Minibinder variants against an archaeal DUF3227 protein

A phenylalanine at the end of a helix, just before a short glycine-containing loop, is the landmark of this largely helical site. The target is a DUF3227 domain-containing protein from a Candidatus Bathyarchaeota archaeon, and the binder is a 70-residue, two-helix miniprotein. All structures are computational predictions, and all outcomes are calculated at their interfaces, not measured.

Target sequence: MNDNKNKQSFKLSEEELEKEFNNLLLEALDDSLSALGASIKEALYFHLEKLFSVKKETICNDPEKLSDGLAKIFGLGSKFIEKMIIDFVINRTGCKLSSDFQKQSFAESIQQIKRIFIMNRIAR

Starting binder: SDDDDEEEEFIEHLRELLALLKENYPRNIRRYRRARRRGEDADQLEEIVILQRDLIVLLEARIARRARRA

Predicted complex (target, then binder):
């Protein structure tokens, strides 16, 4: 069995894993906004794109901008949406944040989950 | 049922989101009007208040549709 060659072929590079995580994050955003309603989701995408001059497909590449836009629109209510996004990502990856991270920003939480996601897939 | 409990909990979160939006919206309307009176750039504020108005209507309809099914 040619496991070393196949293991090398089946392991994603860190760059490919980062792209995979960013796609997962976009899925999490889309699912969380869809829970609010389809019309609400489309209105949010339209206005977030205008506020930050970005395409929907890249809005999750900068989680700090996404968080800022949600806060400008919803105020403290943005935390509810951010929690839905984090919960989705944790559920899909099996990654866990410690309770000490309750005080960190949305962007800090996403970056830590991304690091854990990549490390777990590189190591095994 | 257990599914009804989870659904009602989610709707209650939507009600909280709507309440915060309704509190924030008139504050942003006043900021927008003030910026306009002073001749300041109000374009971002305008985008925000238009979206907030639309979201209030959409969230109210979403919550009302769920209540009719209960």
């Amino acid at each position: 069995m040619n496991d070393n060659k196949n293991k090398q072929s089946f392991k994603l590079s860190e760059e490919e894993l980062e792209k995979e995580f960013n796609n997962l994050l976009l899925e999490a955003l889309d699912d969380s906004l869809s829970a609010l309603g389809a019309s609400i989701k489309e209105a949010l995408y339209f206005h977030l794109e205008k506020l930050f001059s970005v395409k929907k497909e890249t809005i999750c590449n900068d989680p700090e901008k996404l968080s800022d836009g949600l806060a400008k629109i919803f105020g403290l209510g943005s935390k509810f949406i951010e929690k839905m996004i984090i919960d989705f990502v944790i559920n899909r990856t099996g990654c866990k944040l410690s309770s000490d991270f309750q005080k960190q920003s949305f962007a800090e939480s996403i970056q830590q989950i991304k690091r854990i996601f990549i490390m777990n897939r590189i190591a095994r | 049922s257990d599914d009804d409990d989870e659904e009602e909990e989610f709707i209650e979160h939507l009600r909280e989101l709507l309440a915060l939006l309704k509190e924030n919206y008139p504050r942003n309307i006043r900021r927008y009007r003030r910026a306009r009176r002073r001749g300041e750039d109000a374009d971002q504020l305008e985008e925000i208040v238009i979206l907030q108005r639309d979201l209030i209507v959409l969230l109210e309809a979403r919550i009302a549709r769920r209540a009719r099914r209960a």

The binder's first helix lies along target F74, G77 and F80, while its second crosses target I40, L44, H47 and I73. Replacements are always in the binder. Each variant is built from and compared with the parent sequence, the best design so far.

The first variant is E16M/L17I. Binder E16 has no steady contact, while L17 rests against target F74 and G77. It is predicted to bind much more weakly, and no reliable complex emerges. Isoleucine branches closer to the backbone than leucine and may fit this spot less well, although the two replacements cannot be separated.

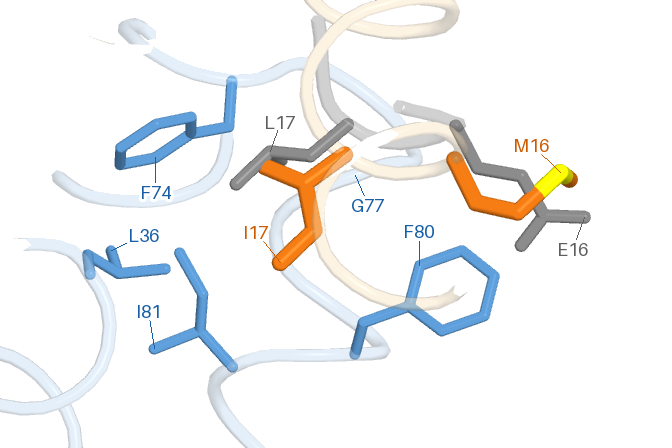
L17I/E16M beside target L36, F74, G77, F80 and I81, with old side chains gray, new ones orange and target residues blue. Dashes in these pictures mark polar contacts in a single prediction; the description keeps to bonds found in a majority of the models.

In H13N/L17I/I29T, the same leucine changes along with H13, which lies against target F80, and I29, which has no regular partner. The result is a large predicted loss. The binder's placement is uncertain, so no new contacts can be read.

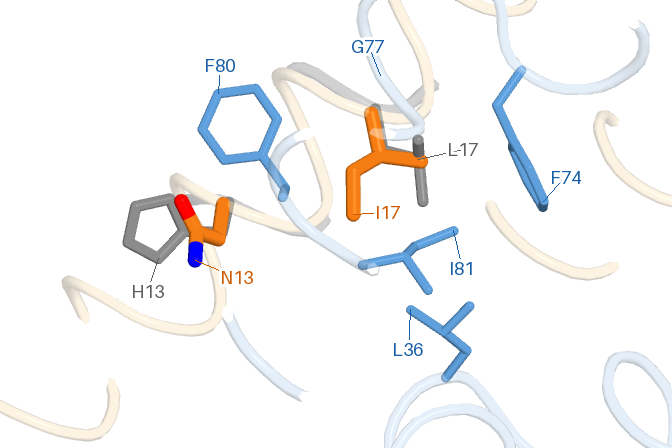
L17I/H13N near target L36, F74, G77, F80 and I81.

L17I/Q44H pairs the replacement over target F74 and G77 with one in the second helix, where Q44 touches target L51. This variant is predicted to bind far more weakly, again without a dependable arrangement. Suspicion falls on L17I, the only replacement common to all three variants.

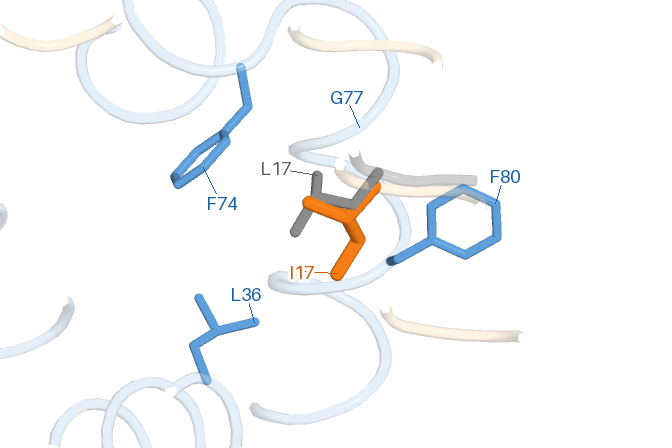
L17I with target L36, F74, G77 and F80.

L17I/N24Q changes that leucine and lengthens N24, which only grazes target G75. A large predicted loss follows. With no trustworthy complex, the effect of the longer amide is unreadable.

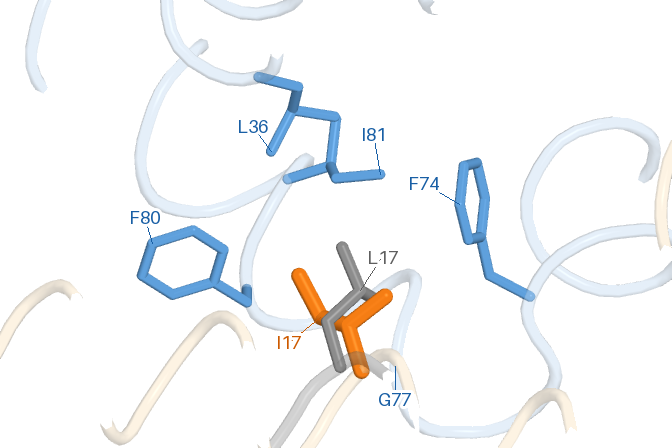
L17I among target L36, F74, G77, F80 and I81.

F10L/L17I/N24Q takes the previous pair and also removes the ring of binder F10, which sits on target A35 and F80. It too is predicted to bind much more weakly than the parent sequence, and finds no convincing placement. Since the pair already gives a large loss, little is learned about F10.

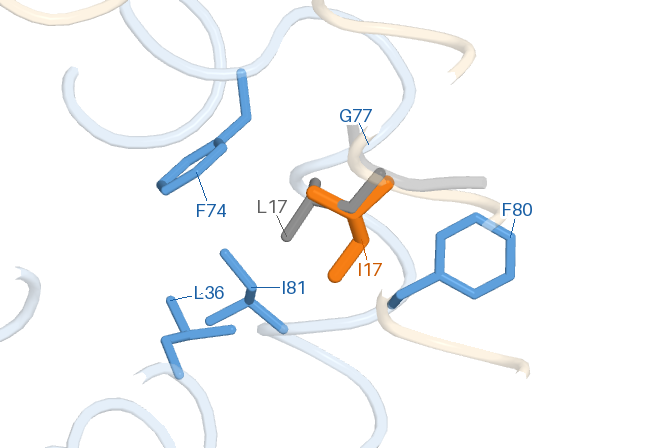
L17I facing target L36, F74, G77, F80 and I81.

E16M/L17I/L58G combines the first pair with removal of a leucine that covers target S39 and I40. The predicted loss is large and the binding mode unresolved. Glycine gives up nonpolar surface and can loosen a helix, but L17I remains the common thread.

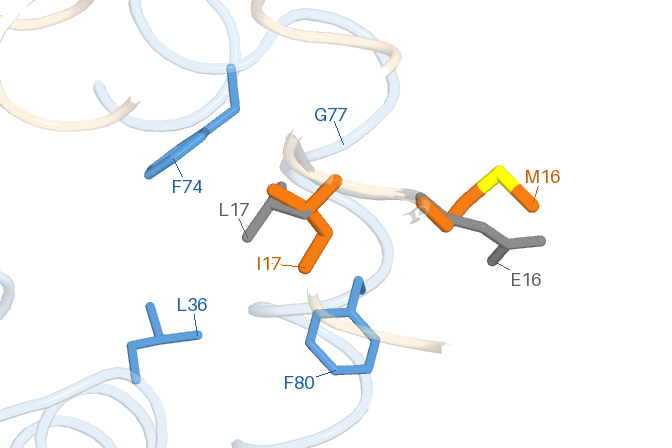
L17I/E16M, overlaid on the parent's position, with target L36, F74, G77 and F80.

Next is L20G/N24Q/A35L. Binder L20 leans on target L76, N24 skims target G75, and binder A35 makes no steady contact. This variant is predicted to bind more tightly and becomes the parent sequence. G20 just brushes target F74, Q24 settles onto G75, and L35 stays clear of the target. Binder L17 now also reaches target L36 and I81, and L21 reaches I73. Removing bulk at position 20 may let the helix sit closer, though no single replacement can be credited.

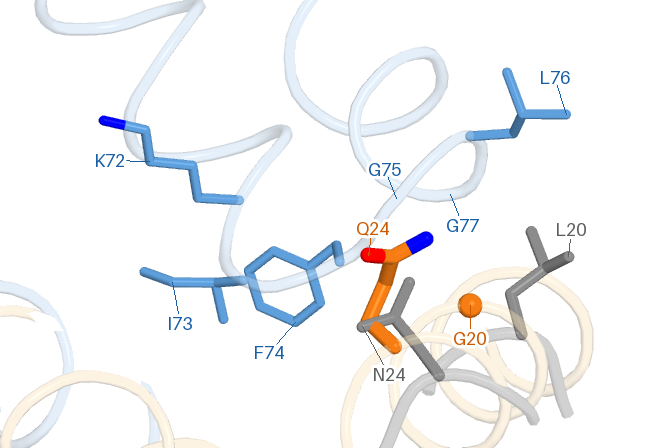
L20G/N24Q along target K72, I73, F74, G75, L76 and G77.

H13N/R62N puts asparagine at two sites. H13 contacts target F80, while R62 in this parent lies against target L36 and hydrogen-bonds to its backbone. The pair brings a large predicted gain and is carried forward. N13 still touches F80, N62 keeps the hydrogen bond without the packing, and binder R66 gains a bond to the backbone of target A35. Compact polar side chains may suit these edges, though their shares are unknown. H13N's earlier appearance in a loss probably reflects the replacements that accompanied it.

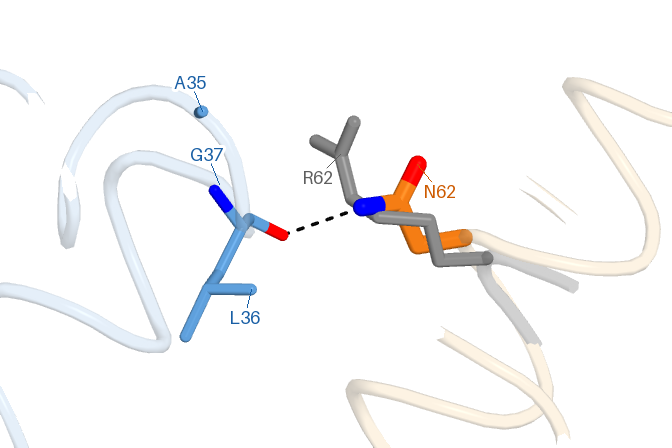
R62N beside target A35, L36 and G37.

F10T/L17P/G20A alters three first-helix positions. F10 covers target A35 and F80, L17 spans L36, F74, G77 and I81, and G20 lightly meets F74. Binding is predicted to be far weaker, with no credible complex. Proline lacks the backbone NH that a helix needs and may distort this central stretch, while threonine offers much less nonpolar surface than phenylalanine.

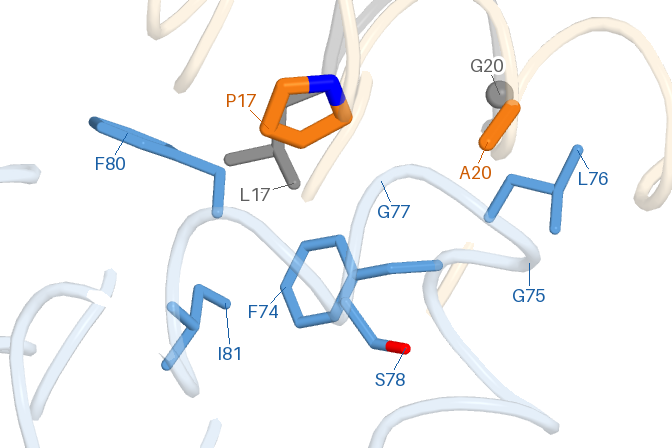
L17P/G20A, superposed on the parent's position, with target F74, G75, L76, G77, S78, F80 and I81.

E16M/Q44H replaces a glutamate with no steady partner and the glutamine that touches target L51. The outcome is a large predicted loss. M16 finds no lasting contact and H44 still rests on target L51, so the contacts do not explain the drop.

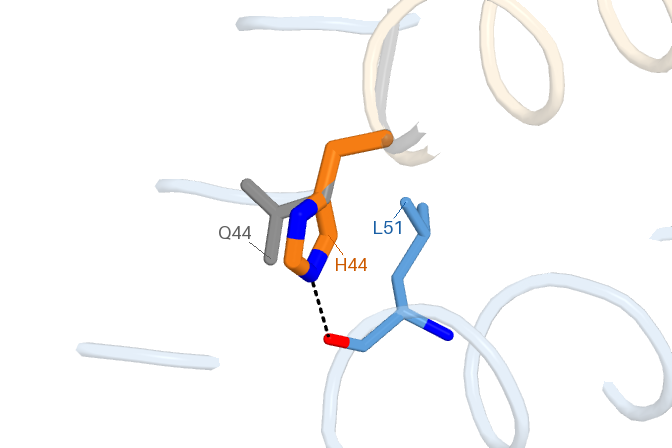
Q44H next to target L51.

E16M/L17I is now tried in the current parent, where E16 is still unengaged and L17 contacts target L36, F74, G77 and I81. It is predicted to bind more weakly, and this time the complex can be read. I17 keeps F74 and picks up F80, but loses the other three. M16 also reaches F80, which binder F10 and N13 leave. Binder L14 gains target L36, Q24 bonds to the G75 backbone, and R66 loses its bond to A35. The reshuffling suggests that isoleucine cannot seat the helix as leucine does, though M16 may contribute.

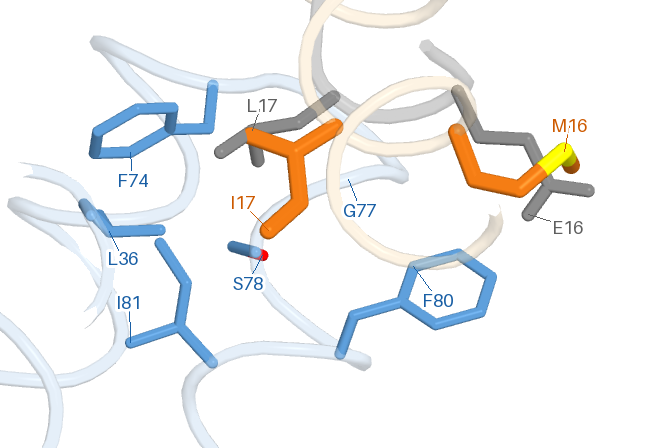
L17I/E16M with target L36, F74, G77, S78, F80 and I81.

N13I/Q24N makes the residue against target F80 nonpolar and shortens the one resting on target G75. This gives a large predicted loss and no well-defined complex. Branching at position 13 may crowd F80, or the shorter amide may fall short of the loop.

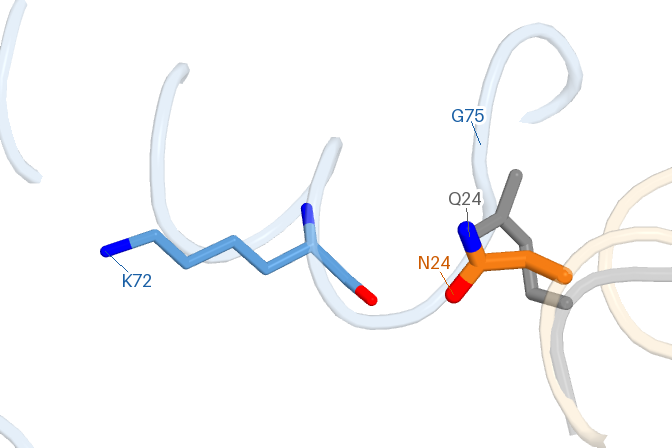
Q24N, laid over the parent's position, near target K72 and G75.

Q44H/L51V/L58M lies wholly in the second helix. Binder Q44 touches target L51, binder L51 nestles among target A43, L44, H47 and I73, and L58 covers S39 and I40. The variant is predicted to bind much more weakly and cannot be placed with confidence. Valine may underfill the space that binder L51 occupies, but the other replacements cloud that reading.

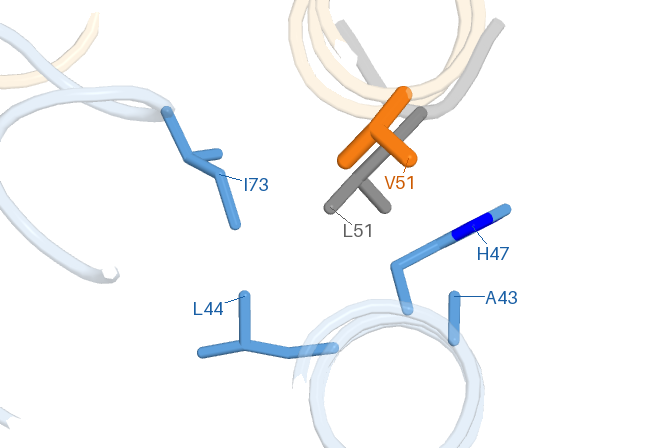
L51V among target A43, L44, H47 and I73.

In E16M/R31E/Q44H, neither E16 nor R31 has a steady target contact, and Q44 lies against target L51. The variant shows a predicted gain and takes over as the parent sequence. H44 keeps its packing and adds a hydrogen bond to the backbone of target L51, while M16 grazes G77. Binder N28 gains a bond to the K72 backbone, and R66 loses its bond to A35. Only R31E separates this variant from E16M/Q44H, so it makes the difference in this background. Because E31 has no steady contact, the effect is presumably indirect, perhaps through charge near the target's lysines or a small shift of the helix.

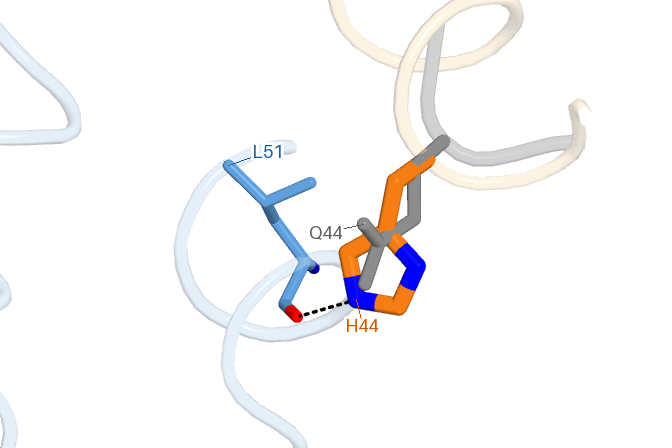
Q44H alongside target L51.

F10I/L51Y removes one aromatic ring and introduces another. Binder F10 sits on target A35 and F80, and binder L51 contacts A43, L44, H47 and I73. A large predicted loss results. I10 holds no steady contact, whereas Y51 keeps the leucine's partners and bonds to the backbone of target L44. Binder M16 gains F80 and L21 forms a backbone bond with F74, but L17 loses L36, and E47 loses its hydrogen bond to target H47 and its packing on K50. Isoleucine may lack the ring's reach, and tyrosine's bulk may displace neighboring contacts.

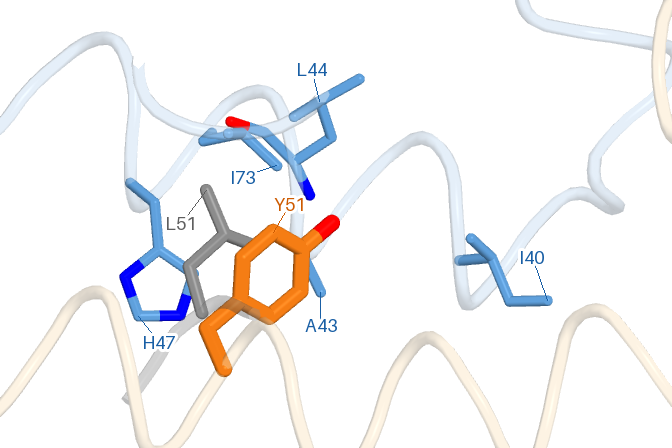
L51Y with target I40, A43, L44, H47 and I73.

N13L/L14Y enlarges the nonpolar surface where N13 touches target F80 and L14 only skims L36 and F80. It is predicted to bind far more weakly, and no reliable placement is found. Crowding around F80 is plausible, though either replacement could be responsible.

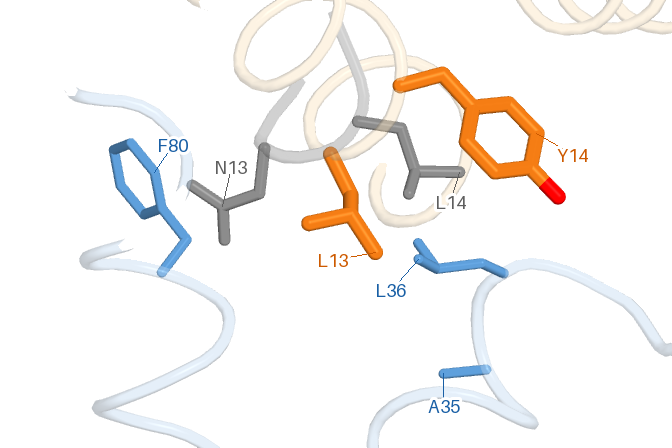
N13L/L14Y near target A35, L36 and F80.

The best design overall is the one reached with E16M/R31E/Q44H. It carries H13N/E16M/L20G/N24Q/R31E/A35L/Q44H/R62N, has a confidently modelled interface, and is predicted to bind much more tightly than the starting binder.

Final binder: SDDDDEEEEFIENLRMLLAGLKEQYPRNIREYRRLRRRGEDADHLEEIVILQRDLIVLLEANIARRARRA

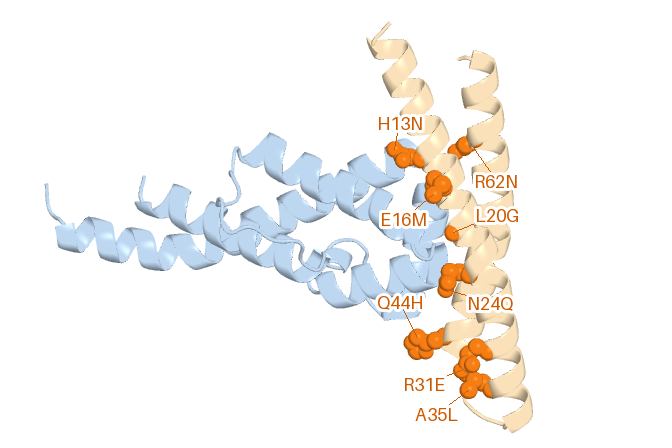
The whole final complex, with the target pale blue, the binder pale orange and side chains that differ from the start as orange spheres.

For this target, the predictions favor a leucine-rich core. Binder L17 spans target L36, F74, G77 and I81, with L21 on I73 and F74. From the second helix, binder L51 fits among A43, L44, H47 and I73, while L55, L58 and L59 gather around I40. Binder F10 supplies a ring over target A35 and F80.

Around that core, the predictions favor little bulk at binder position 20 and mostly polar side chains: N13 beside target F80 and Q24 on G75. Binder N28, H44, Q52 and N62 hydrogen-bond to the backbones of target K72, L51, I73 and L36, respectively. Binder E47 bonds to target H47 and forms a salt bridge with K50, and M16 and H44 are favored only in the company of E31.

The clearest thing to avoid is isoleucine at binder position 17, which accompanies a predicted loss every time. Proline there, replacing F10, larger nonpolar residues at 13 and 14, and valine or tyrosine at 51 also appear only in predicted losses, though always alongside other replacements.